# Mutational analysis of a minibinder against a Pedobacter plug domain protein

The target is a TonB-dependent receptor plug domain-containing protein from Pedobacter.

Target sequence: MKLKALLILFLIFAGNASAQISDAFNRDLEKNRVIKSEKPVRICAPSRAGVLANPPLYVVNDIEDFNPTSFSAINPKDIESMQVFKYSEAKDKYGDKAKNGVISVTLKKGVKLLALYKVLGKIKKRDLNLPIYINTEKLIIREGFYLSENKIESVKVIEKPTDKIKEERYIQILLKP

Starting minibinder: GKEEALKVIRKTVRKALKKHGKEMFFSTLYSFTMLKVYKDVGFNESLTKAEAEQLVSDYVQKSLEAFANQ

Predicted starting complex, target first:
Amino acid sequence: MKLKALLILFLIFAGNASAQISDAFNRDLEKNRVIKSEKPVRICAPSRAGVLANPPLYVVNDIEDFNPTSFSAINPKDIESMQVFKYSEAKDKYGDKAKNGVISVTLKKGVKLLALYKVLGKIKKRDLNLPIYINTEKLIIREGFYLSENKIESVKVIEKPTDKIKEERYIQILLKP
Amino acid sequence: GKEEALKVIRKTVRKALKKHGKEMFFSTLYSFTMLKVYKDVGFNESLTKAEAEQLVSDYVQKSLEAFANQ
Repeated sequence: MKLKALLILFLIFAGNASAQISDAFNRDLEKNRVIKSEKPVRICAPSRAGVLANPPLYVVNDIEDFNPTSFSAINPKDIESMQVFKYSEAKDKYGDKAKNGVISVTLKKGVKLLALYKVLGKIKKRDLNLPIYINTEKLIIREGFYLSENKIESVKVIEKPTDKIKEERYIQILLKP
Repeated sequence: GKEEALKVIRKTVRKALKKHGKEMFFSTLYSFTMLKVYKDVGFNESLTKAEAEQLVSDYVQKSLEAFANQ
């Protein structure tokens, strides 16, 4: 059953891939893989930690510095085209932001992106500091987060914890399947 | 499912390396390939995001190592 033990360790790593992994990496230190606590310990280098340390620039419909976790809130069928540019191709337009390359995405016509603040428009001002969950995953970085209007099912303040969300009070954005 | 994802991964990575060569960083090739899998396959019970991450990471790493040894 040694292969099953490796799959269990993989699942631990995979559970944090959509969020900021640096804090999760520190909490989930692989005891047997990480004897030192420094970031350069890329146990599976190149790894997800390496991706988070060296992210490409995302540009979606000319929105620069697009938060890539937003793609969970965009229907894959609404993506018209995608291109990748290396630094040498993109540096004149984007400068040092493009140092790791640029992923340029064009959405189909008629797809309406909403900035997070517009999605939260009916949330009371005093509640805007609550934790935000997209389905059951905590939104760690709010800056540059967009949602496709057609992907949003509901936006509500929830006042009780669940098995997956231990917060007493939080904003939940439910996405259509 | 995983088989469809592997086809997408192989095609995407090989095309990107042929066009851009070694100037393509792991992080960018990984991230682009993940988004391509999301676009063309999607994530569900047949292919979770975590499973796709493993497949993409493994293939991109092996491809960059093989490309570097040419």

All structures and binding outcomes described here are computed, and none has been tested by experiment.

## The second helix and its surroundings

The first mutant, Lys36Arg in the binder's second helix, is level in the calculation with the starting design, which remains the template (the best design so far, from which each mutant is made). Although the binder shifts, arginine rests against target Met82 as lysine does, probably because both offer a long aliphatic stem.

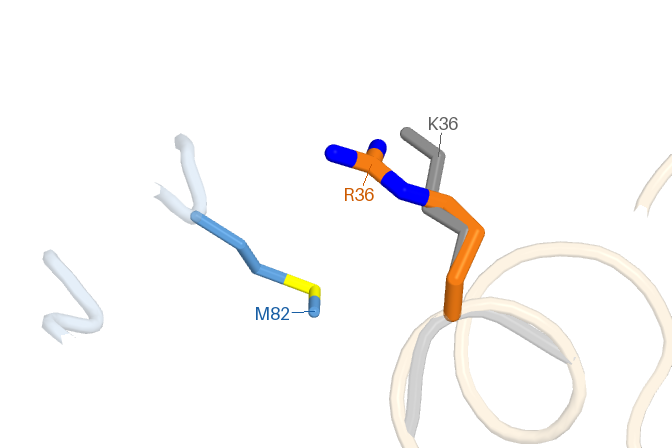
Lys36Arg beside target Met82, with the old binder overlaid on the new pose, the old side chain gray, the new one orange and target residues blue. The close-ups each come from a single predicted structure, whose polar contacts are dashed; the description keeps to bonds found in a majority of the models.

Phe25Pro in the loop before the second helix, Tyr30Phe and Ser31Asn within that helix, and Gln61Arg in the third are together strongly disfavored. The binder sits differently: position 25 leaves target Asn100, position 31 loses target Pro56 and its hydrogen bond to Tyr58, and position 30 moves from target Val51 to Pro76 and Lys77. Arg61 now reaches target Tyr58, Phe71 and Met82. Asparagine may fit poorly where the smaller serine sits, but its effect is not isolated.

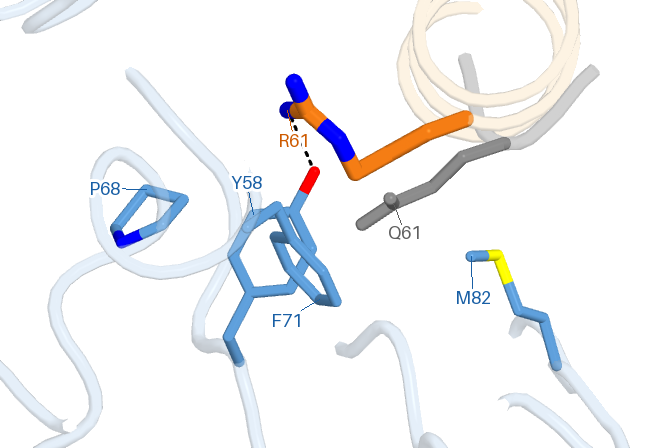
Gln61Arg with target Tyr58, Pro68, Phe71 and Met82, the old binder overlaid on the new pose.

Phe25Asn, Thr28Leu, Ser31Gly and Phe32Val, in the same loop and second helix, are strongly disfavored by the calculation. The binder again adopts another arrangement, with Asn25 taking over Thr28's hydrogen bond to the backbone of target Asn100. Leu28 spreads onto target Val84, Gly101 and Ile103, but Val32 no longer reaches Gln83 or Ile103, and Gly31 lacks the hydroxyl that bonded to target Tyr58. Losing an aromatic ring and placing glycine in a helix could both contribute.

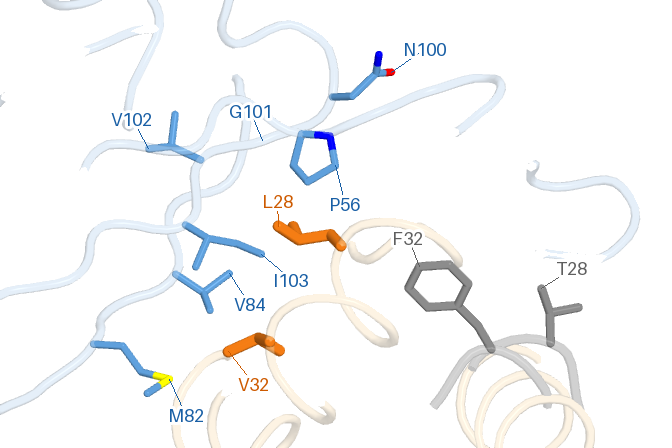
Thr28Leu and Phe32Val with target Pro56, Met82, Val84 and Asn100 to Ile103, the old binder overlaid on the new pose.

His20Tyr in the first helix, combined with Phe25Pro, Phe32Tyr and Gln61Arg, is favored and gives the new template. Whereas histidine only lies against target Val84, Tyr20 also contacts Lys86 and Glu89, and hydrogen-bonds to Glu89 and the Val84 backbone. Pro25 stays on target Asn100, Tyr32 covers the same Met82, Gln83, Val84 and Ile103 patch as phenylalanine, and Arg61 meets target Ala45 and Pro46. Tyrosine's longer reach at position 20 is a plausible source of the gain, though this mutant alone cannot establish that.

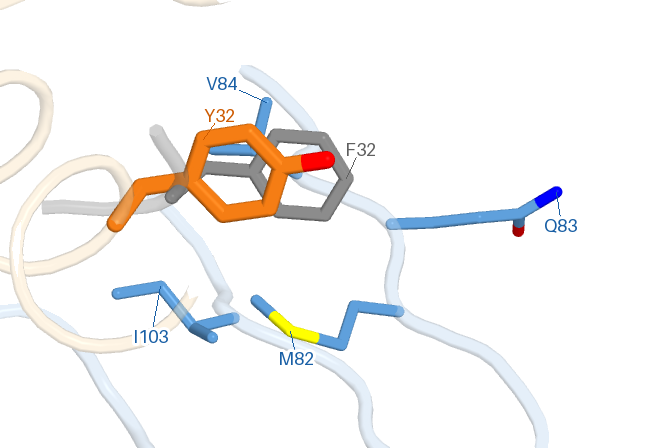
Phe32Tyr with target Met82, Gln83, Val84 and Ile103.

The calculation favors Ala16Val, in the first helix, and it too is carried forward. Alanine has no lasting contact with the target, while valine grazes target Val84 in a shifted pose. So light a touch hardly explains the result; the larger side chain may also adjust how the helix sits.

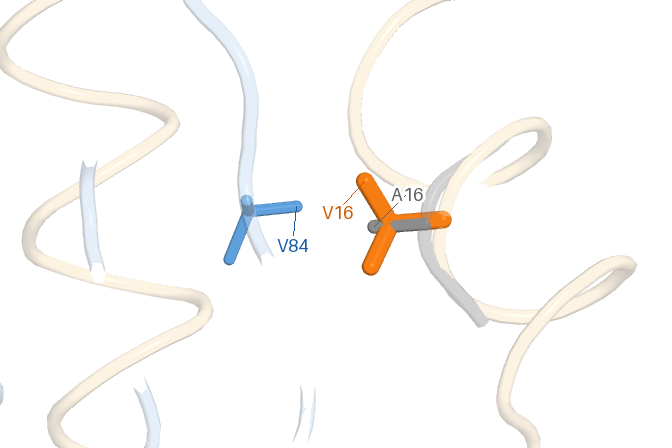
Ala16Val beside target Val84.

Pro25Ser, Ser27Val, Tyr32Phe and Arg61Ile are strongly disfavored relative to this template. In the second helix, Ser27 contacts target Leu52 and Asn54 and hydrogen-bonds to the Asn54 backbone; valine has no hydroxyl and meets target Val51 instead. Ser25 leaves target Asn100, Ile61 settles against target Arg48, and binder Glu53 loses its salt bridge to that arginine. Phe32 keeps the contacts of tyrosine, which suggests that the cost lies elsewhere, perhaps at position 27.

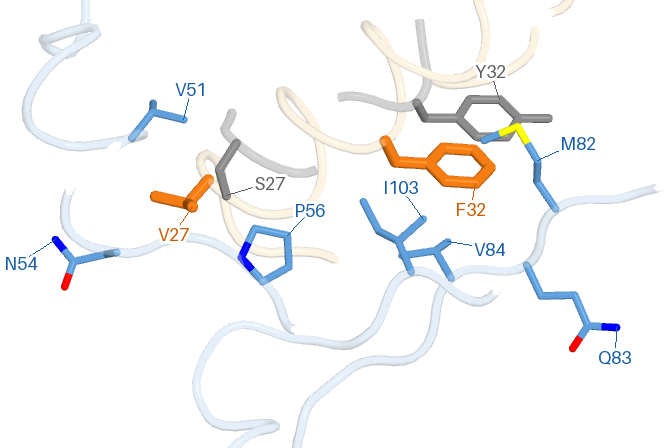
Tyr32Phe and Ser27Val with target Val51, Asn54, Pro56, Met82 to Val84 and Ile103, the old binder overlaid on the new pose.

## Polar contacts along the interface

Tyr20Phe and Thr28Ile, with Phe43Met in the second loop and Lys49Leu in the third helix, are disfavored. Two hydroxyls disappear, along with the hydrogen bonds from position 20 to target Val84 and Glu89 and from position 28 to target Asn100. Binder Pro25 and Ser31 also lose target Asn100 and Pro56, respectively. Ile28 covers more target surface, Leu49 finds target Cys44, and Met43 stays out of the interface. The added nonpolar contact apparently fails to repay these losses.

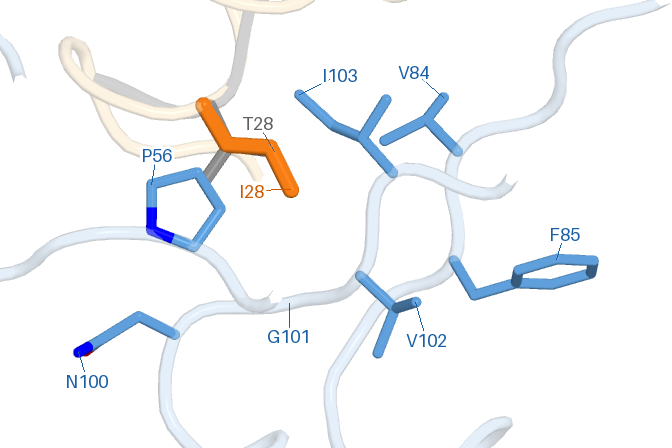
Thr28Ile with target Pro56, Val84, Phe85 and Asn100 to Ile103.

The mutant carrying Tyr20Pro, Lys36Gln, Lys39Glu and Lys49Gln is strongly disfavored. No reliable complex is predicted, so any explanation rests on the template. Proline could distort the first helix and cannot reproduce the hydrogen bonds of Tyr20. The other mutations remove positive charge, including the second-helix lysines that lie against target Met82 and, for Lys39, Ile79.

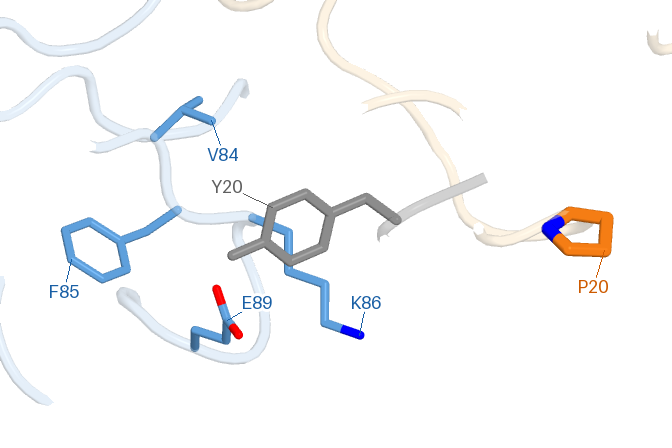
Tyr20Pro overlaid on the template's pose, with target Val84, Phe85, Lys86 and Glu89.

Pro25Ile, Lys39Val, Phe43Val and Glu53Leu are, as a set, strongly disfavored. The short Val39 keeps target Met82 but loses Ile79, and Leu53 in the third helix trades the salt bridge with target Arg48 for contact with Leu7. Ile25 remains on target Asn100, while Val43 and binder Met24 gain target Lys77 and Phe85, respectively. The unmutated Tyr20 loses target Lys86 and Glu89 as the binder shifts, so part of the penalty may be indirect.

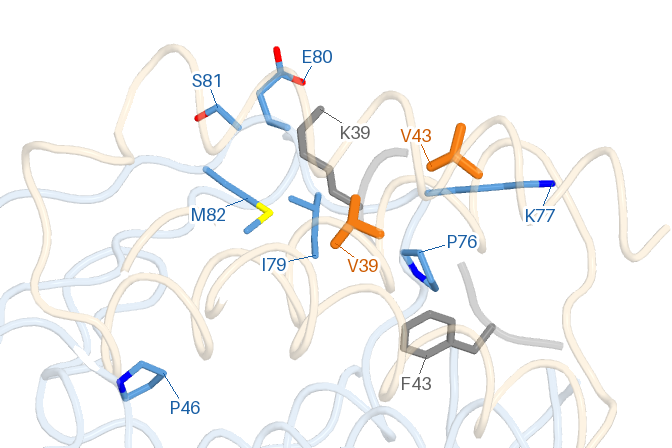
Lys39Val and Phe43Val with target Pro46, Pro76, Lys77 and Ile79 to Met82.

Lys49Glu alone is neither favored nor disfavored, and the template keeps its lysine. That residue only brushes target Ser47, whereas glutamate contacts target Arg42 and Ile43 and hydrogen-bonds to the Ile43 backbone. Since charge reversal and new contacts make little difference, this position appears peripheral.

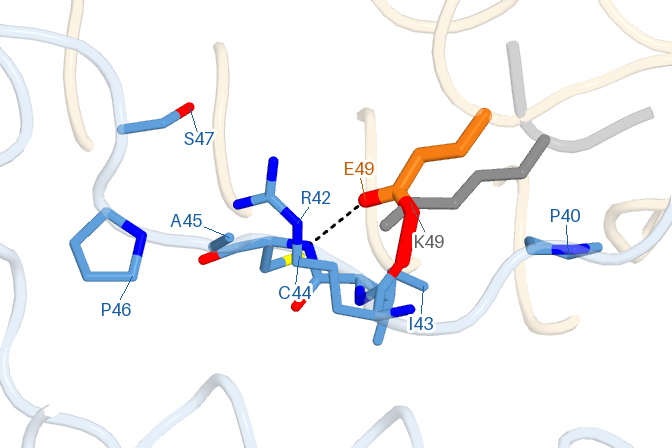
Lys49Glu with target Pro40 and Arg42 to Ser47.

## The first helix opposite target Val84, Lys86 and Glu89

The calculation is indifferent to Tyr20Leu, which is not adopted. Leucine gives up the hydrogen bonds to target Val84 and Glu89 but lies against Val84 and Lys86. Nonpolar packing therefore seems able to stand in for tyrosine's polar interactions.

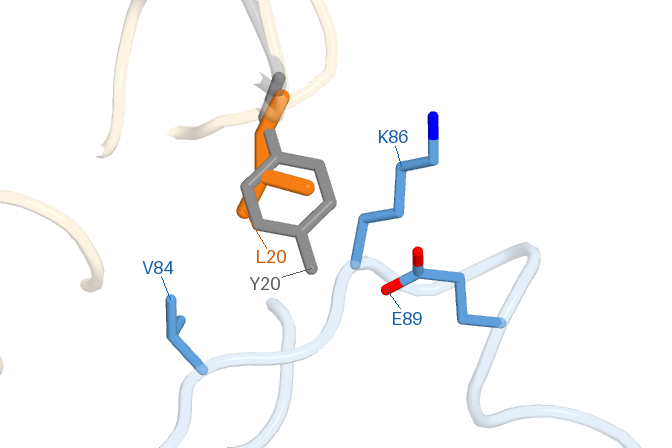
Tyr20Leu with target Val84, Lys86 and Glu89, the old binder overlaid on the new pose.

Tyr20Arg comes out about even with the template, and tyrosine stays. Arginine preserves the hydrogen bond to the target's Val84 backbone and the contacts with Lys86 and Glu89, forming a salt bridge with the latter. The charge pair brings no evident advantage, possibly because water competes for it.

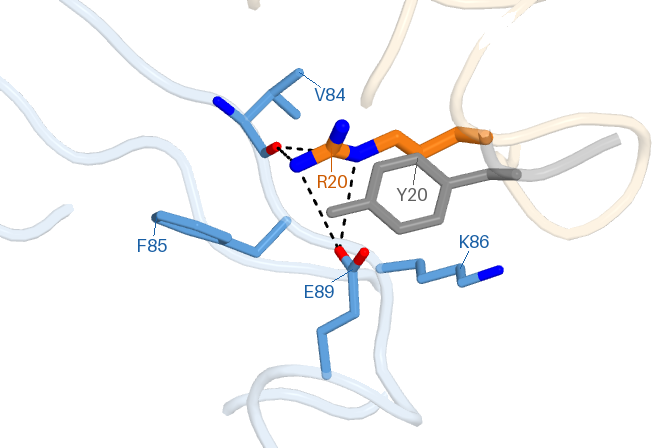
Tyr20Arg with target Val84, Phe85, Lys86 and Glu89.

Tyr20His, which restores the starting residue, is strongly disfavored. Histidine touches only target Val84. In the shifted binder, Met24 gains target Phe85, but Ser27 no longer packs against target Asn54 and Glu53 loses its salt bridge. This reversion supports a role for His20Tyr in the earlier gain. Tyrosine, leucine and arginine all contact target Lys86, and the compact, polar histidine may be less suited to lying along that lysine's aliphatic stem.

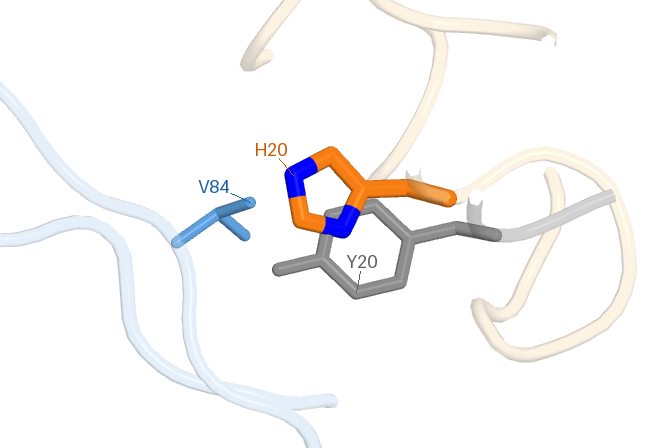
Tyr20His beside target Val84, the old binder overlaid on the new pose.

## The first loop and the face of the second helix

Glu23Ile, Ser27Gln, Thr28Glu and Phe43Tyr together are strongly disfavored, and the binder cannot be placed with confidence. In the template, Glu23 in the first loop forms a salt bridge with target Lys86, which isoleucine cannot do. Ser27 and Thr28 bond to the target backbone at Asn54 and Asn100, where longer side chains may not fit.

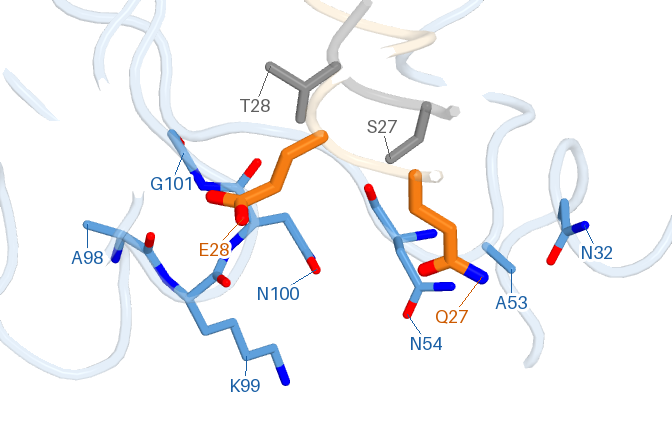
Ser27Gln and Thr28Glu overlaid on the template's pose, with target Asn32, Ala53, Asn54 and Ala98 to Gly101.

Pro25Gly is neutral in the calculation, so proline is retained. The binder's loop residue loses its contact with target Asn100, and the salt bridge from Glu53 to target Arg48 also goes. Neither seems essential, which cautions against blaming those same losses in the disfavored mutants.

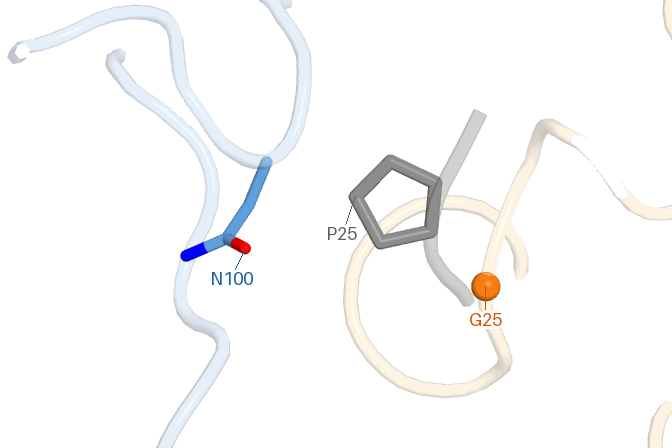
Pro25Gly beside target Asn100.

Combining Tyr20Ala with Leu35Glu, Tyr38Phe and Lys39Arg in the second helix is strongly disfavored and yields no dependable model of the complex. Alanine is probably too short to reach target Lys86. Glu35 puts a charge where leucine meets the nonpolar target residues Phe71 and Met82, and Phe38 lacks the hydroxyl that bonds to the target backbone at Phe71 and Ile74. Any of these could be responsible.

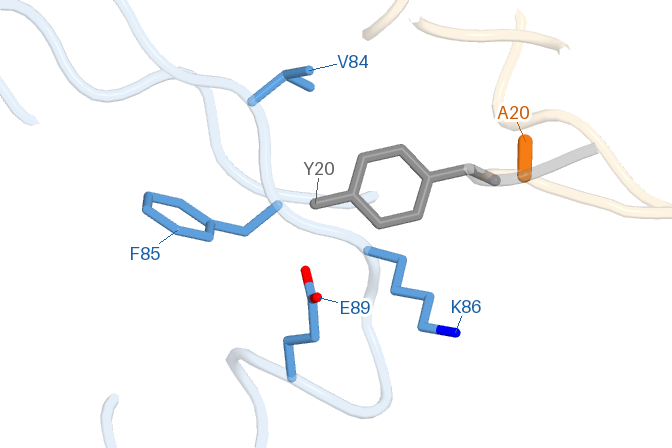
Tyr20Ala overlaid on the template's pose, with target Val84, Phe85, Lys86 and Glu89.

Glu23Lys, Pro25Tyr, Tyr30Asp and Lys39Glu make a mutant that the calculation strongly disfavors, with its position on the target uncertain. Judging from the template, Lys23 would face the like charge of target Lys86, and Glu39 would bring a carboxylate toward target Ile79 and Met82. Binder Tyr30 only skims target Arg48 and Leu52, but aspartate there could weaken the helix.

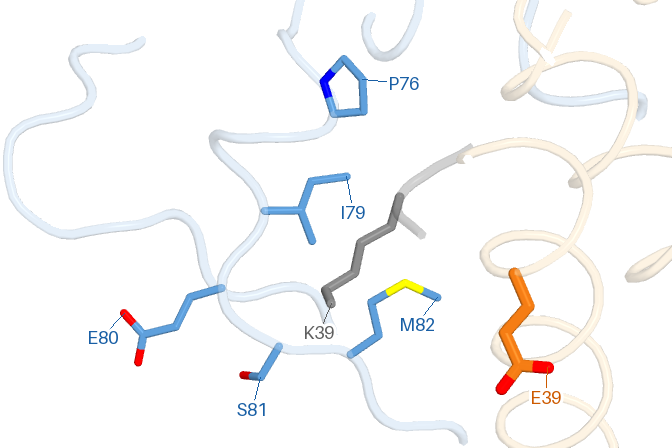
Lys39Glu overlaid on the template's pose, with target Pro76 and Ile79 to Met82.

Ser27Gln, Tyr32Glu and Met34Leu in the second helix, with Glu65Leu in the third, are strongly disfavored, and no credible binding mode emerges. Met34 and Glu65 have no persistent target contacts in the template, so suspicion falls on the other mutations. Gln27 may disrupt the backbone bond to target Asn54, while Glu32 replaces a ring with a charge over the largely nonpolar patch around target Val84 and Ile103.

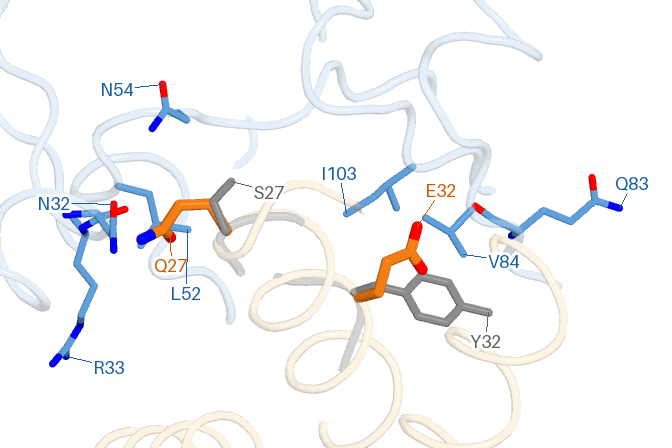
Ser27Gln and Tyr32Glu overlaid on the template's pose, with target Asn32, Arg33, Leu52, Asn54, Gln83, Val84 and Ile103.

## The interface as a whole

The best design carries Ala16Val, His20Tyr, Phe25Pro, Phe32Tyr and Gln61Arg. It is strongly favored over the starting design, and its interface is predicted with confidence.

Its sequence: GKEEALKVIRKTVRKVLKKYGKEMPFSTLYSYTMLKVYKDVGFNESLTKAEAEQLVSDYVRKSLEAFANQ

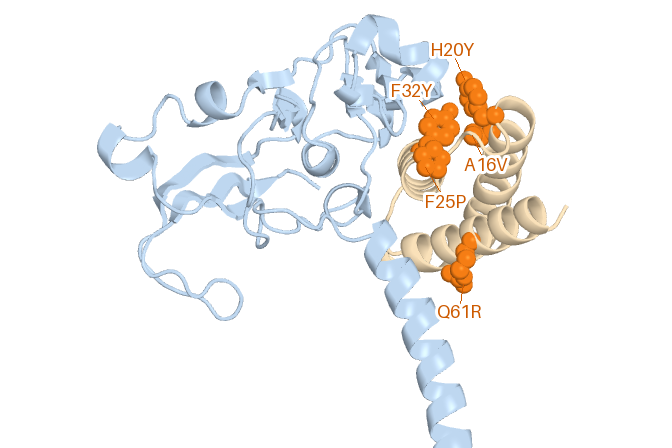
The whole complex, with the target pale blue, the binder pale orange and the side chains that differ from the start as orange spheres.

The clearest evidence concerns the binder's first helix. The predictions favor valine over alanine at position 16 and, at position 20, a side chain that engages both Val84 and Lys86 of the target. Tyrosine, leucine and arginine serve about equally there, whereas histidine is strongly disfavored.

The second helix carries most of the modelled interface, although its preferences are inferred mainly from combined mutations. The predictions favor small hydroxyl-bearing residues at positions 27, 28 and 31, against the target loops containing Asn54, Pro56 and Asn100. They also favor an aromatic ring at 32 and leucine at 35 over the nonpolar surface around target Met82, tyrosine at 38 to bond with the target backbone, and long aliphatic stems at 36 and 39. In the preceding loop, Glu23 pairs with target Lys86 and Met24 rests on target Val84 and Lys86. Binder positions 25 and 49 tolerate the single mutations tried, and the Glu53 salt bridge appears dispensable.

By the same predictions, the combinations to avoid put acidic residues on the packing face of the second helix, replace its small polar side chains with bulkier ones, or remove the negative charge opposite target Lys86.